# A minibinder for ribosomal RNA large subunit methyltransferase H

Target, bacterial ribosomal RNA large subunit methyltransferase H: MKIKIIALGKIKEKFLKEGIDEFMKRLTSYASLEIIELPAIEIKDENLTAKTLDLEGEKILSHIKPQSFVITMEIKGKMFSSEEFAEKIEELTNDGVSEIIFVIGSSCGISPIVSNRANLKMSMSKMTFLHQFARLILVEQIYRAFKIIKNETYHK

Starting binder, 76 residues: NEAEELAKEIKDFLKDVKKNNRSDMSDDDRDRFFAMFNALMELYREVEDEGDEDEEERLEKMAEKILKMWFKVLSQ

Backbone model:
């Protein structure tokens, strides 16, 4: 199983980067995981927001193969328990999906063309998290899912 | 100050989770940790925006220690 995370913007905080790297190390036993960090386009003019989202969306889509299963992280998406999320990943594996792509938007959200491409729209919480912290949360959630799938001690 | 109080609450929470001989965190425990840590990060961003390099470094060390404590809870 290949898993990609497409995220917009740099992580400046060393402690966040180290936290993500720790889960990436732990995940090497379960999946091929890659984080694709794309530059976020700074919006200085509100009239350009829709055009900027379209440009970001085209860049995101250029990293997505037609056969990939795309999950966008959206506030309006479906909330999953850790057990439900693990079941979904296992279901996709059993259905022959070879690549799952998670997309984390910027503070401006996710482009409509990316949201429309999504096979599944998922929410981490009703709360808005800082998007850099959301990246760490997602890698932990993926790790927790594999621990559940393998019936290993980590989740209650 | 506010960041120190929050960091202490997070550390105390993680110690309680570990003390109960848990092999991992429940979804509720994890959600509490994430909410508290996100609040700490918002305070860090305020300090970063103000340009107080000494306080910024201090908060970075606090956050790093908390994440290491979290990983110890998760690795049991």
């Amino acid at each position: 199983m290949k898993i990609k995370i497409i995220a917009l913007g740099k992580i400046k905080e060393k402690f966040l980067k180290e936290g993500i790297d720790e889960f990436m190390k732990r995940l090497t036993s379960y999946a091929s995981l890659e984080i694709i960090e794309l530059p976020a386009i700074e919006i200085k003019d509100e009239n350009l927001t829709a055009k900027t989202l379209d440009l970001e969306g085209e860049k995101i889509l250029s990293h997505i193969k037609p056969q990939s299963f795309v999950i966008t992280m959206e506030i309006k998406g479906k909330m999953f328990s850790s057990e439900e999320f693990a079941e979904k990943i296992e279901e996709l594996t059993n259905d022959g999906v070879s690549e799952i792509i998670f997309v984390i938007g910027s503070s401006c959200g996710i482009s409509p063309i990316v949201s429309n491409r999504a096979n599944l729209k998922m929410s981490m919480s009703k709360m808005t998290f800082l998007h850099q912290f959301a990246r760490l949360i997602l890698v932990e959630q993926i790790y927790r899912a594999f621990k559940i799938i393998k019936n290993e001690t980590y989740h209650k | 100050n506010e960041a120190e109080e929050l960091a202490k609450e997070i550390k105390d929470f993680l110690k309680d989770v570990k003390k109960n001989n848990r092999s991992d965190m429940s979804d509720d425990d994890r959600d509490r940790f994430f909410a508290m840590f996100n609040a700490l990060m918002e305070l860090y961003r305020e300090v970063e925006d103000e340009g107080d390099e000494d306080e910024e470094e201090r908060l970075e060390k606090m956050a790093e220690k908390i994440l290491k404590m979290w990983f110890k809870v998760l690795s049991q």

The binder's second and third helices lay across a target surface formed by helical residues F15, L16, F23, F133, L136 and I137 and loop residues M127, F129 and L130. The target's E13, E18, S82, E140, R144 and C-terminal Y154, H155 and K156 also lined the site. All structures and binding outcomes were computational predictions, with no experiment behind them. Each round modified the working design, the best binder up to that point, and was compared with it.

Round 1. The changes were D24G+E60T. Binder loop residue D24 had rested on target Y154 and H155, hydrogen bonding to the Y154 backbone, and E60 in the third helix had packed against target F15. Predicted affinity was similar, and the starting design was retained. G24 bonded to Y154 through its own backbone, T60 still met F15, and binder N21 gained a hydrogen bond to target K156. Neither original side chain appeared essential.

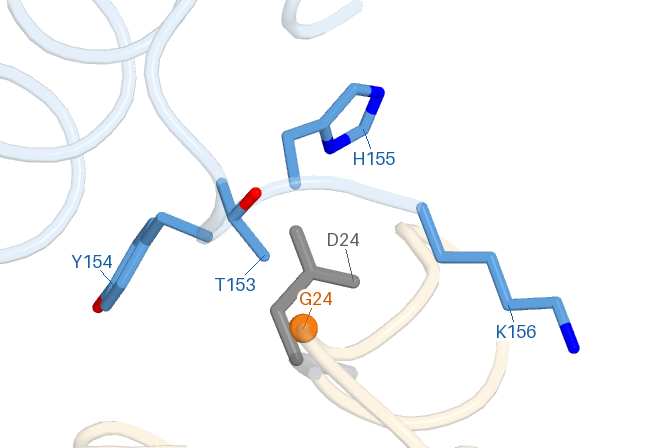
D24G beside target Y154, H155 and K156, with the old side chain in gray, the new in orange and target residues in blue. Only one of the repeated predictions is pictured each time, with dashes for its possible hydrogen bonds; the text follows the consensus of the predictions, so the two can differ.

Round 2. N38I replaced a second-helix asparagine that had packed against target F129 and F133 and hydrogen bonded to the L130 backbone. Predicted affinity went down, and the change was dropped. The variant could not be placed reliably on the target. Isoleucine's side chain cannot hydrogen bond, so it may have left a backbone group unpartnered.

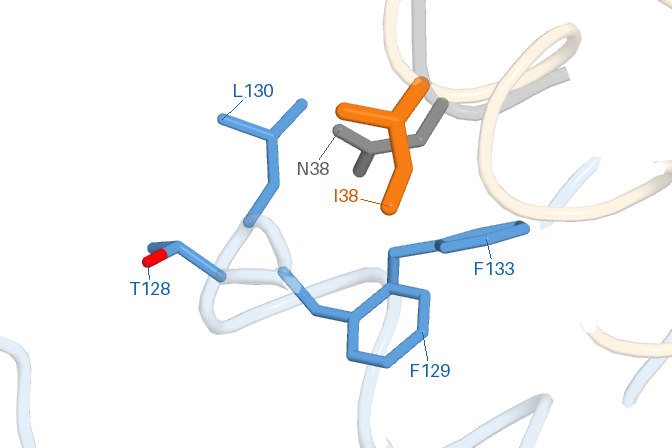
N38I with target T128, F129, L130 and F133.

Round 3. E60D+L74K shortened the acid lying against target F15 and replaced a leucine in the binder's tail that had touched target F23 and Y154. Modelled binding seemed stronger, and this became the working design. D60 stayed on F15, while K74 kept the Y154 contact and formed a salt bridge with target E140, despite the nearby positive charge of R144. Binder L67 gained target L136, and binder F34 lost E140. The salt bridge plausibly helped, but neither change was tested alone.

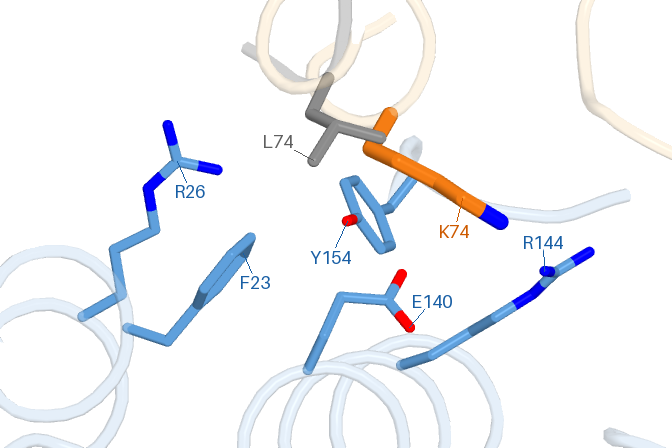
L74K among target F23, E140, R144 and Y154.

Round 4. S75D altered a tail serine that had only grazed target R26 and Y154. The variant showed a loss in predicted affinity and was set aside. D75 still brushed Y154, and such slight contacts did not explain the result.

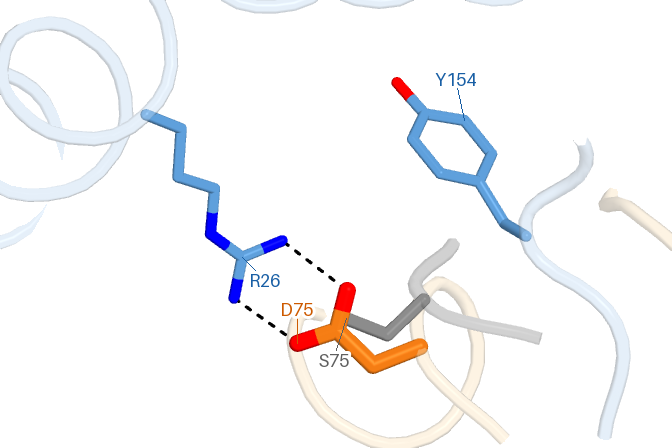
S75D near target R26 and Y154.

Round 5. L67K replaced a third-helix leucine that had sat against target F15 and L136. The binder was expected to hold the target far less tightly, so L67 stayed. No dependable binding pose emerged, probably because burying a charge between nonpolar side chains costs it the surrounding water.

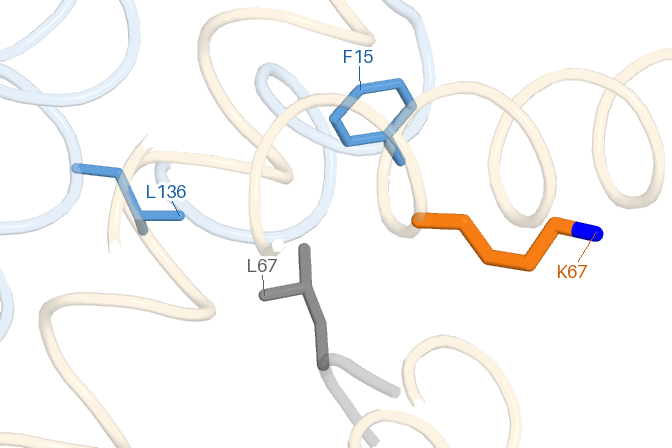
L67K overlaid on the earlier design's pose, with target F15 and L136.

Round 6. R30W replaced a second-helix arginine that had hydrogen bonded to target S82 and lain near R144. The variant was predicted to bind much worse and was rejected. Its position on the target was uncertain. Although the change removed a like-charge pairing, a rigid, bulky ring probably suited this polar patch less than a flexible hydrogen bond donor.

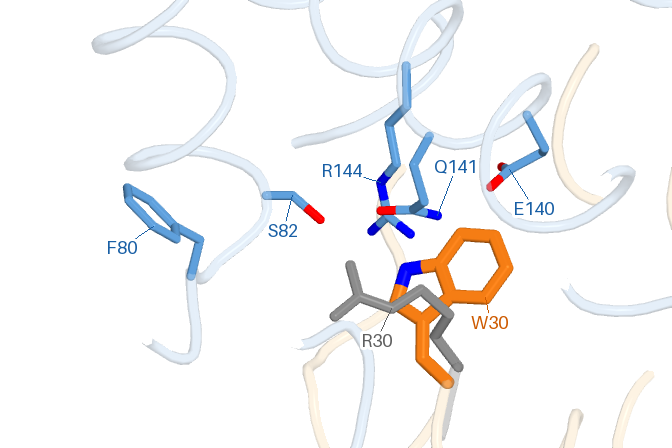
R30W overlaid on the earlier design's pose, with target S82, E140, Q141 and R144.

Round 7. In D24E+F34L, binder D24 had touched target H155, and F34 in the second helix had packed against target F129, F133 and I137. Computed affinity was lower, and neither change was kept. E24 made no lasting contact, whereas L34 reached all three of the old partners. Binder M41 lost target L16, and binder W70 lost L136. The smaller leucine may have filled the site less well, though E24 could also have contributed.

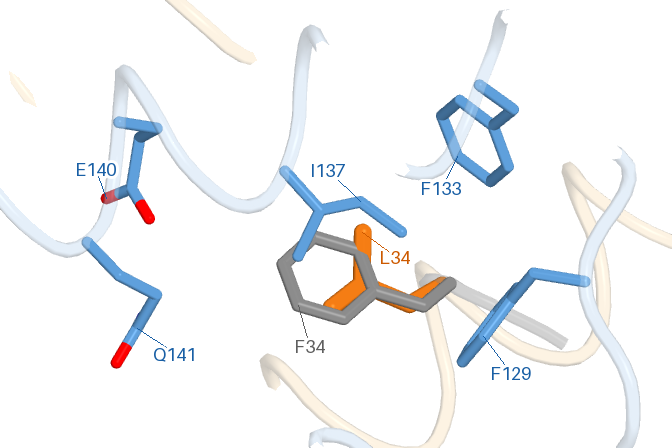
F34L with target F129, F133 and I137.

Round 8. F34R+N38W replaced both binder residues that had shared target F129 and F133, including the one bonded to the L130 backbone. Predicted affinity fell sharply, and the pair was discarded. The model found no convincing arrangement of the complex. A charge among nonpolar residues or an oversized ring beside the target loop could each have been responsible.

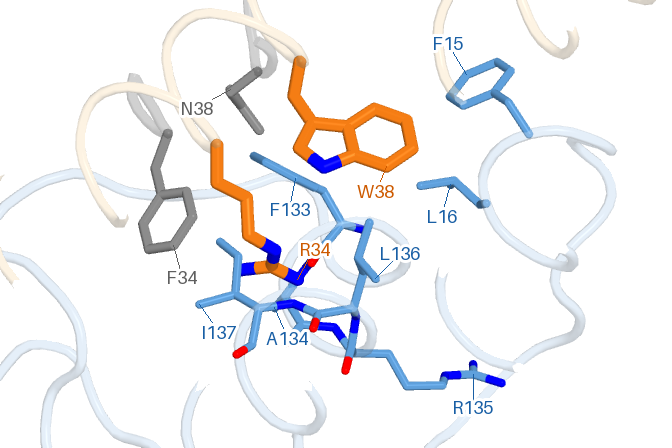
F34R+N38W overlaid on the earlier design's pose, with target F15, L16, F133, L136 and I137.

Round 9. The changes were E48I+F71N. Binder E48 in the second helix had lain near the like-charged target E13, and F71 in the third had covered target G19, E22 and F23. Modelled binding seemed far weaker, leaving the working design unchanged. No reliable pose was obtained. Losing the ring over the surface left open by G19 was a likely cause, although the two changes were not separated.

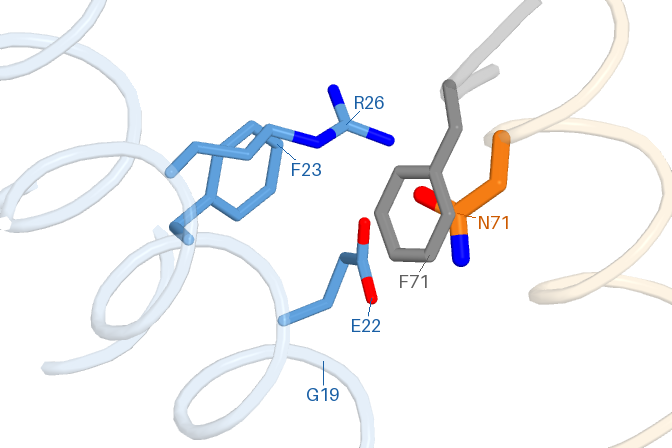
F71N with target G19, E22, F23 and R26.

Round 10. F34I+Q76R altered the binder ring set against target F129, F133 and I137, and a terminal glutamine that had skimmed target T153 and Y154. The prediction was a loss in affinity, and both were dropped. I34 no longer reached F133, and R76 had no stable partner. Binder R30 also lost its bond to target S82, and binder N38 lost F129. As in round 7, an aliphatic residue seemed an incomplete substitute for the ring, though again a second change was present.

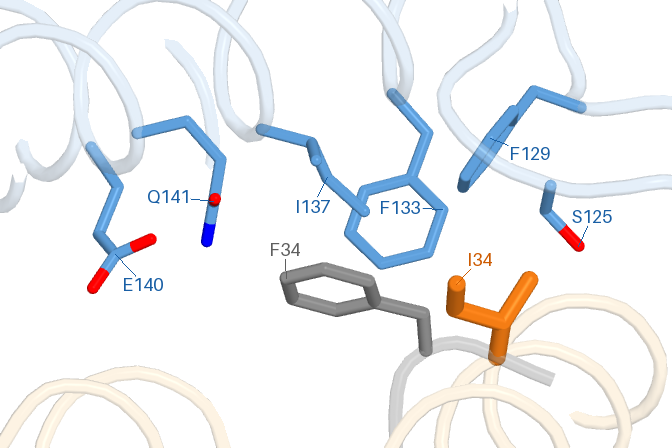
F34I with target F129, F133 and I137.

Round 11. N38F+F71Q replaced the binder asparagine bonded to the target L130 backbone and the phenylalanine lying on target G19, E22 and F23. Binding was expected to be much less tight, and the variant was abandoned. It had no well-defined pose. The loss of a hydrogen bond at 38, of nonpolar packing at 71, or of both could have accounted for this.

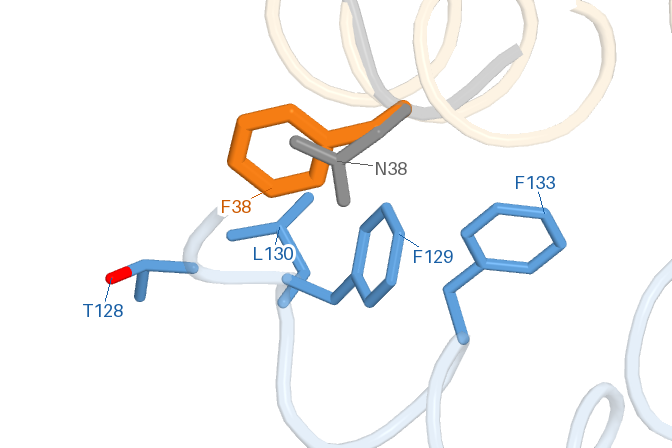
N38F overlaid on the earlier design's pose, with target T128, F129, L130 and F133.

Round 12. N38W+W70I changed the same asparagine, beside target F129, L130 and F133, and a third-helix tryptophan that had rested on target L136 and E140. The variant was predicted to bind far worse and was not kept. Its placement was again unresolved. Crowding at 38 and a gap at 70 were both plausible.

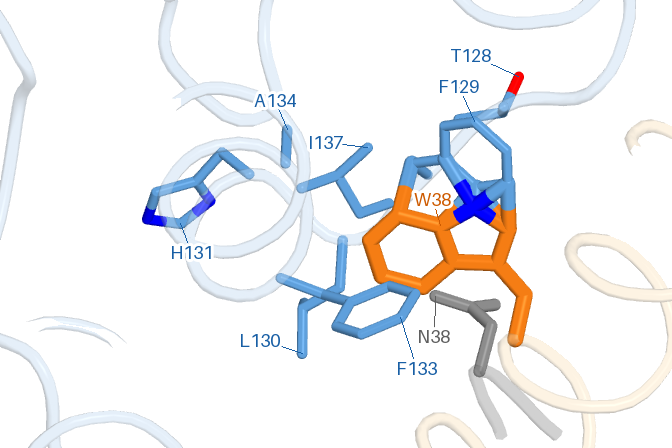
N38W with target T128, F129, L130 and F133.

Round 13. In M41E+W70M, second-helix M41 had nestled among target F15, L16, L130 and F133, and W70 had met target L136 and E140. Computed affinity was far lower, so both original residues stayed. No trustworthy pose was found. A carboxylate in that nonpolar pocket was probably costly, and methionine offered less surface than tryptophan.

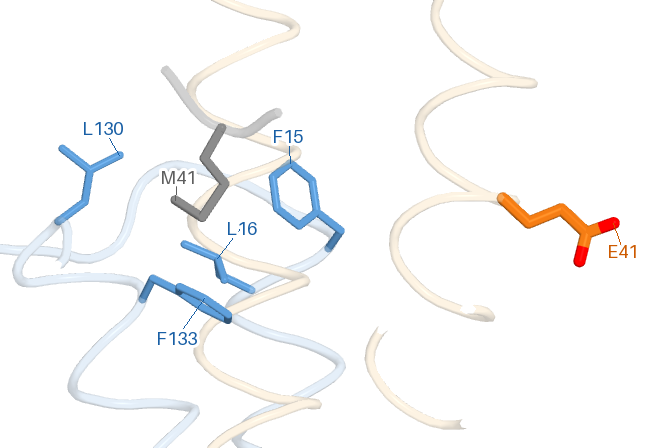
M41E overlaid on the earlier design's pose, with target F15, L16, L130 and F133.

Round 14. N38Q+E64R altered the binder amide that had touched target F129 and F133 and bonded to the L130 backbone, along with a third-helix glutamate near target E18. Predicted affinity went up, and both entered the working design. Q38 preserved the asparagine's interactions and also packed against L130, which binder E42 ceased to touch. R64 lay against target F15 and formed a salt bridge with E18. A longer amide and a repulsion turned into an attraction could both have helped.

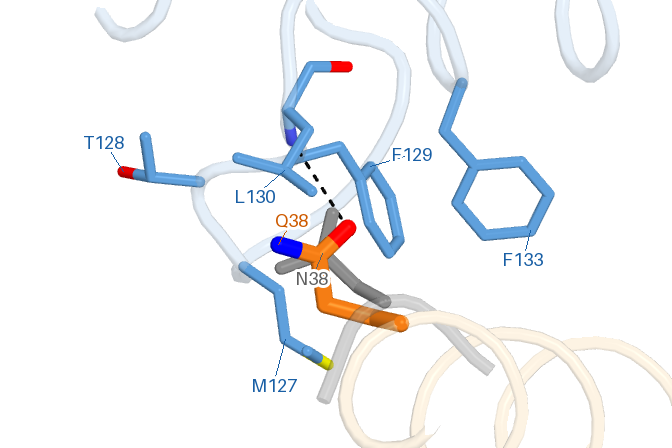
N38Q with target T128, F129, L130 and F133.

Round 15. D31M replaced a second-helix aspartate that had made no consistent contact with the target. Modelled binding seemed stronger, and the change was carried forward. M31 only brushed target M124 and S125, too lightly to explain the gain. Removing a charge from the edge of the interface, or methionine's greater helix preference, may have mattered.

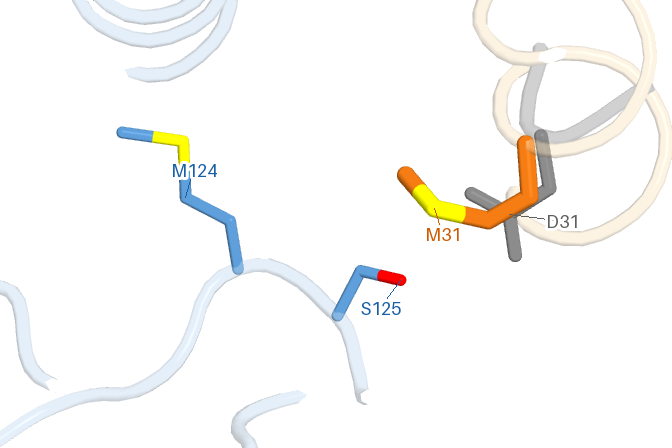
D31M near target M124 and S125.

Round 16. F34R alone replaced the binder ring packed against target F129, F133 and I137. The predicted loss in affinity was large, and F34 was retained. The complex had no reliable pose. Arginine was thus damaging even without the N38W of round 8, presumably because it put a charge into a nonpolar cluster.

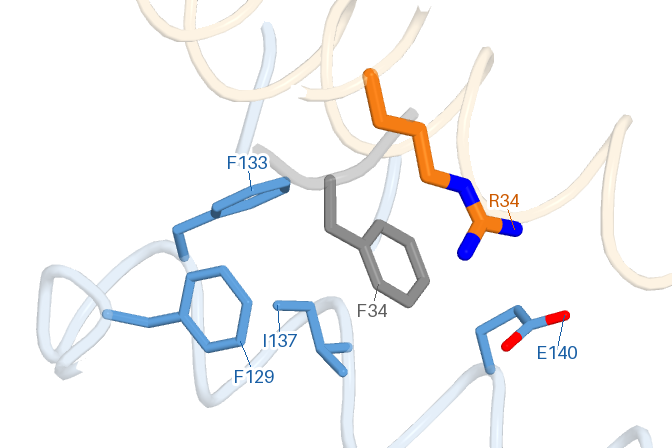
F34R overlaid on the earlier design's pose, with target F129, F133, I137 and E140.

Round 17. The changes were R45Y+K68R. Second-helix R45 had formed a salt bridge with target E13, packed against L130 and hydrogen bonded to Q132, while third-helix K68 had no regular partner. Binding was expected to be tighter, and both were adopted. Y45 hydrogen bonded to E13 and Q132 and packed against E13 and L130. R68 added a salt bridge with target E18, and binder E48 no longer sat close to E13. Tyrosine's ring and hydroxyl seemed suited to this mixed surface, but the gain could have come from either change.

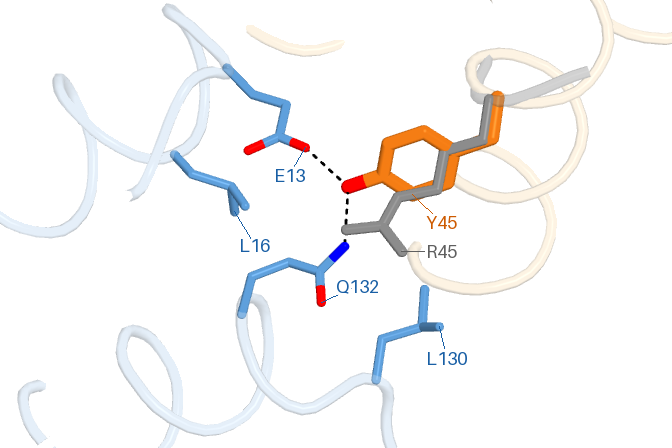
R45Y with target E13, L16, L130 and Q132.

Round 18. M41Q+V73R replaced the binder methionine enclosed by target F15, L16, L130 and F133, and a tail valine with no persistent target contact. The variant was predicted to bind much worse and was rejected. Q41 touched only F15, R73 found no partner, and binder L67 and W70 both lost target L136. New contacts from binder D24 to target Y154, and from R30 and F34 to target E140, evidently did not compensate. Together with round 13, this suggested that the pocket disfavored polar side chains, although position 41 was never changed alone.

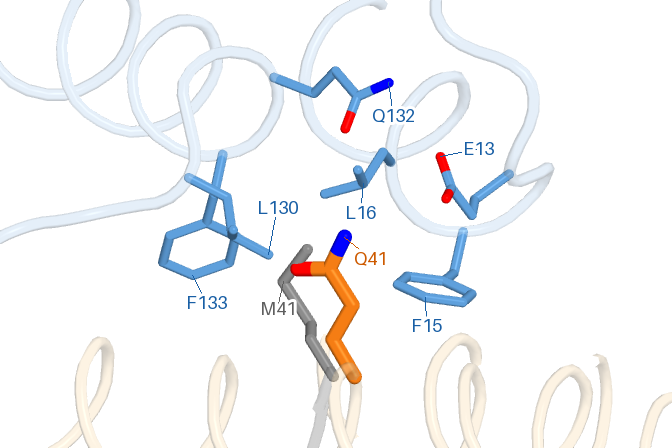
M41Q with target F15, L16, L130 and F133.

The best design overall came from round 17 and carried D31M+N38Q+R45Y+E60D+E64R+K68R+L74K. Its interface was modelled with confidence, and its predicted binding was far better than that of the starting design.

Final binder: NEAEELAKEIKDFLKDVKKNNRSDMSDDDRMRFFAMFQALMELYYEVEDEGDEDEEERLDKMARKILRMWFKVKSQ

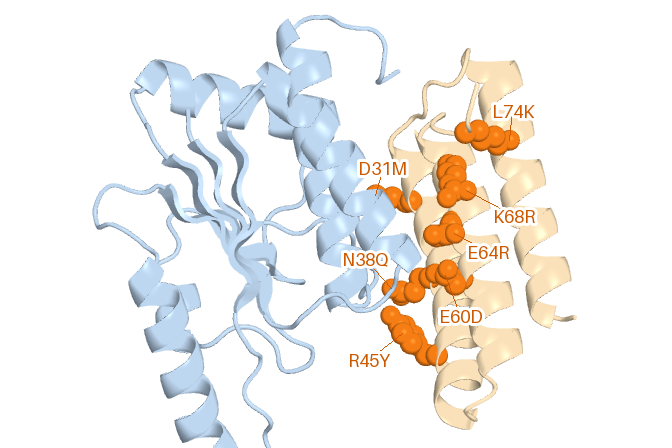
The whole final complex, with the target in pale blue, the binder in pale orange and side chains that differ from the start as orange spheres.

The predictions favored a nonpolar core: phenylalanine at binder position 34 against target F129, F133 and I137, methionine at 41 among F15, L16, L130 and F133, and leucine at 67 against F15 and L136. Large aromatics at 70 and 71 covered the surface around target F23, though they were only replaced alongside other changes. Binder F37 also packed against F15 and F133 but was not tested.

Around that core, the predictions favored matched polar groups. Position 38 suited an amide that could bond to the target loop backbone, as the final Q38 did at T128 and L130. Binder R30 ended up paired with target E140 and Q141. Arginines at 64 and 68 facing target E18, and tyrosine at 45 facing E13, L130 and Q132, belonged to improved variants. So did M31 and K74, although neither held a steady contact in the final model.

The predictions argued against charged or polar residues at 34, 41, 67 and 71, smaller side chains at 34 and 70, branched nonpolar or aromatic residues at 38, tryptophan at 30 and aspartate at 75. The clearest evidence came from the single changes F34R, L67K and R30W, each of which sharply reduced predicted binding.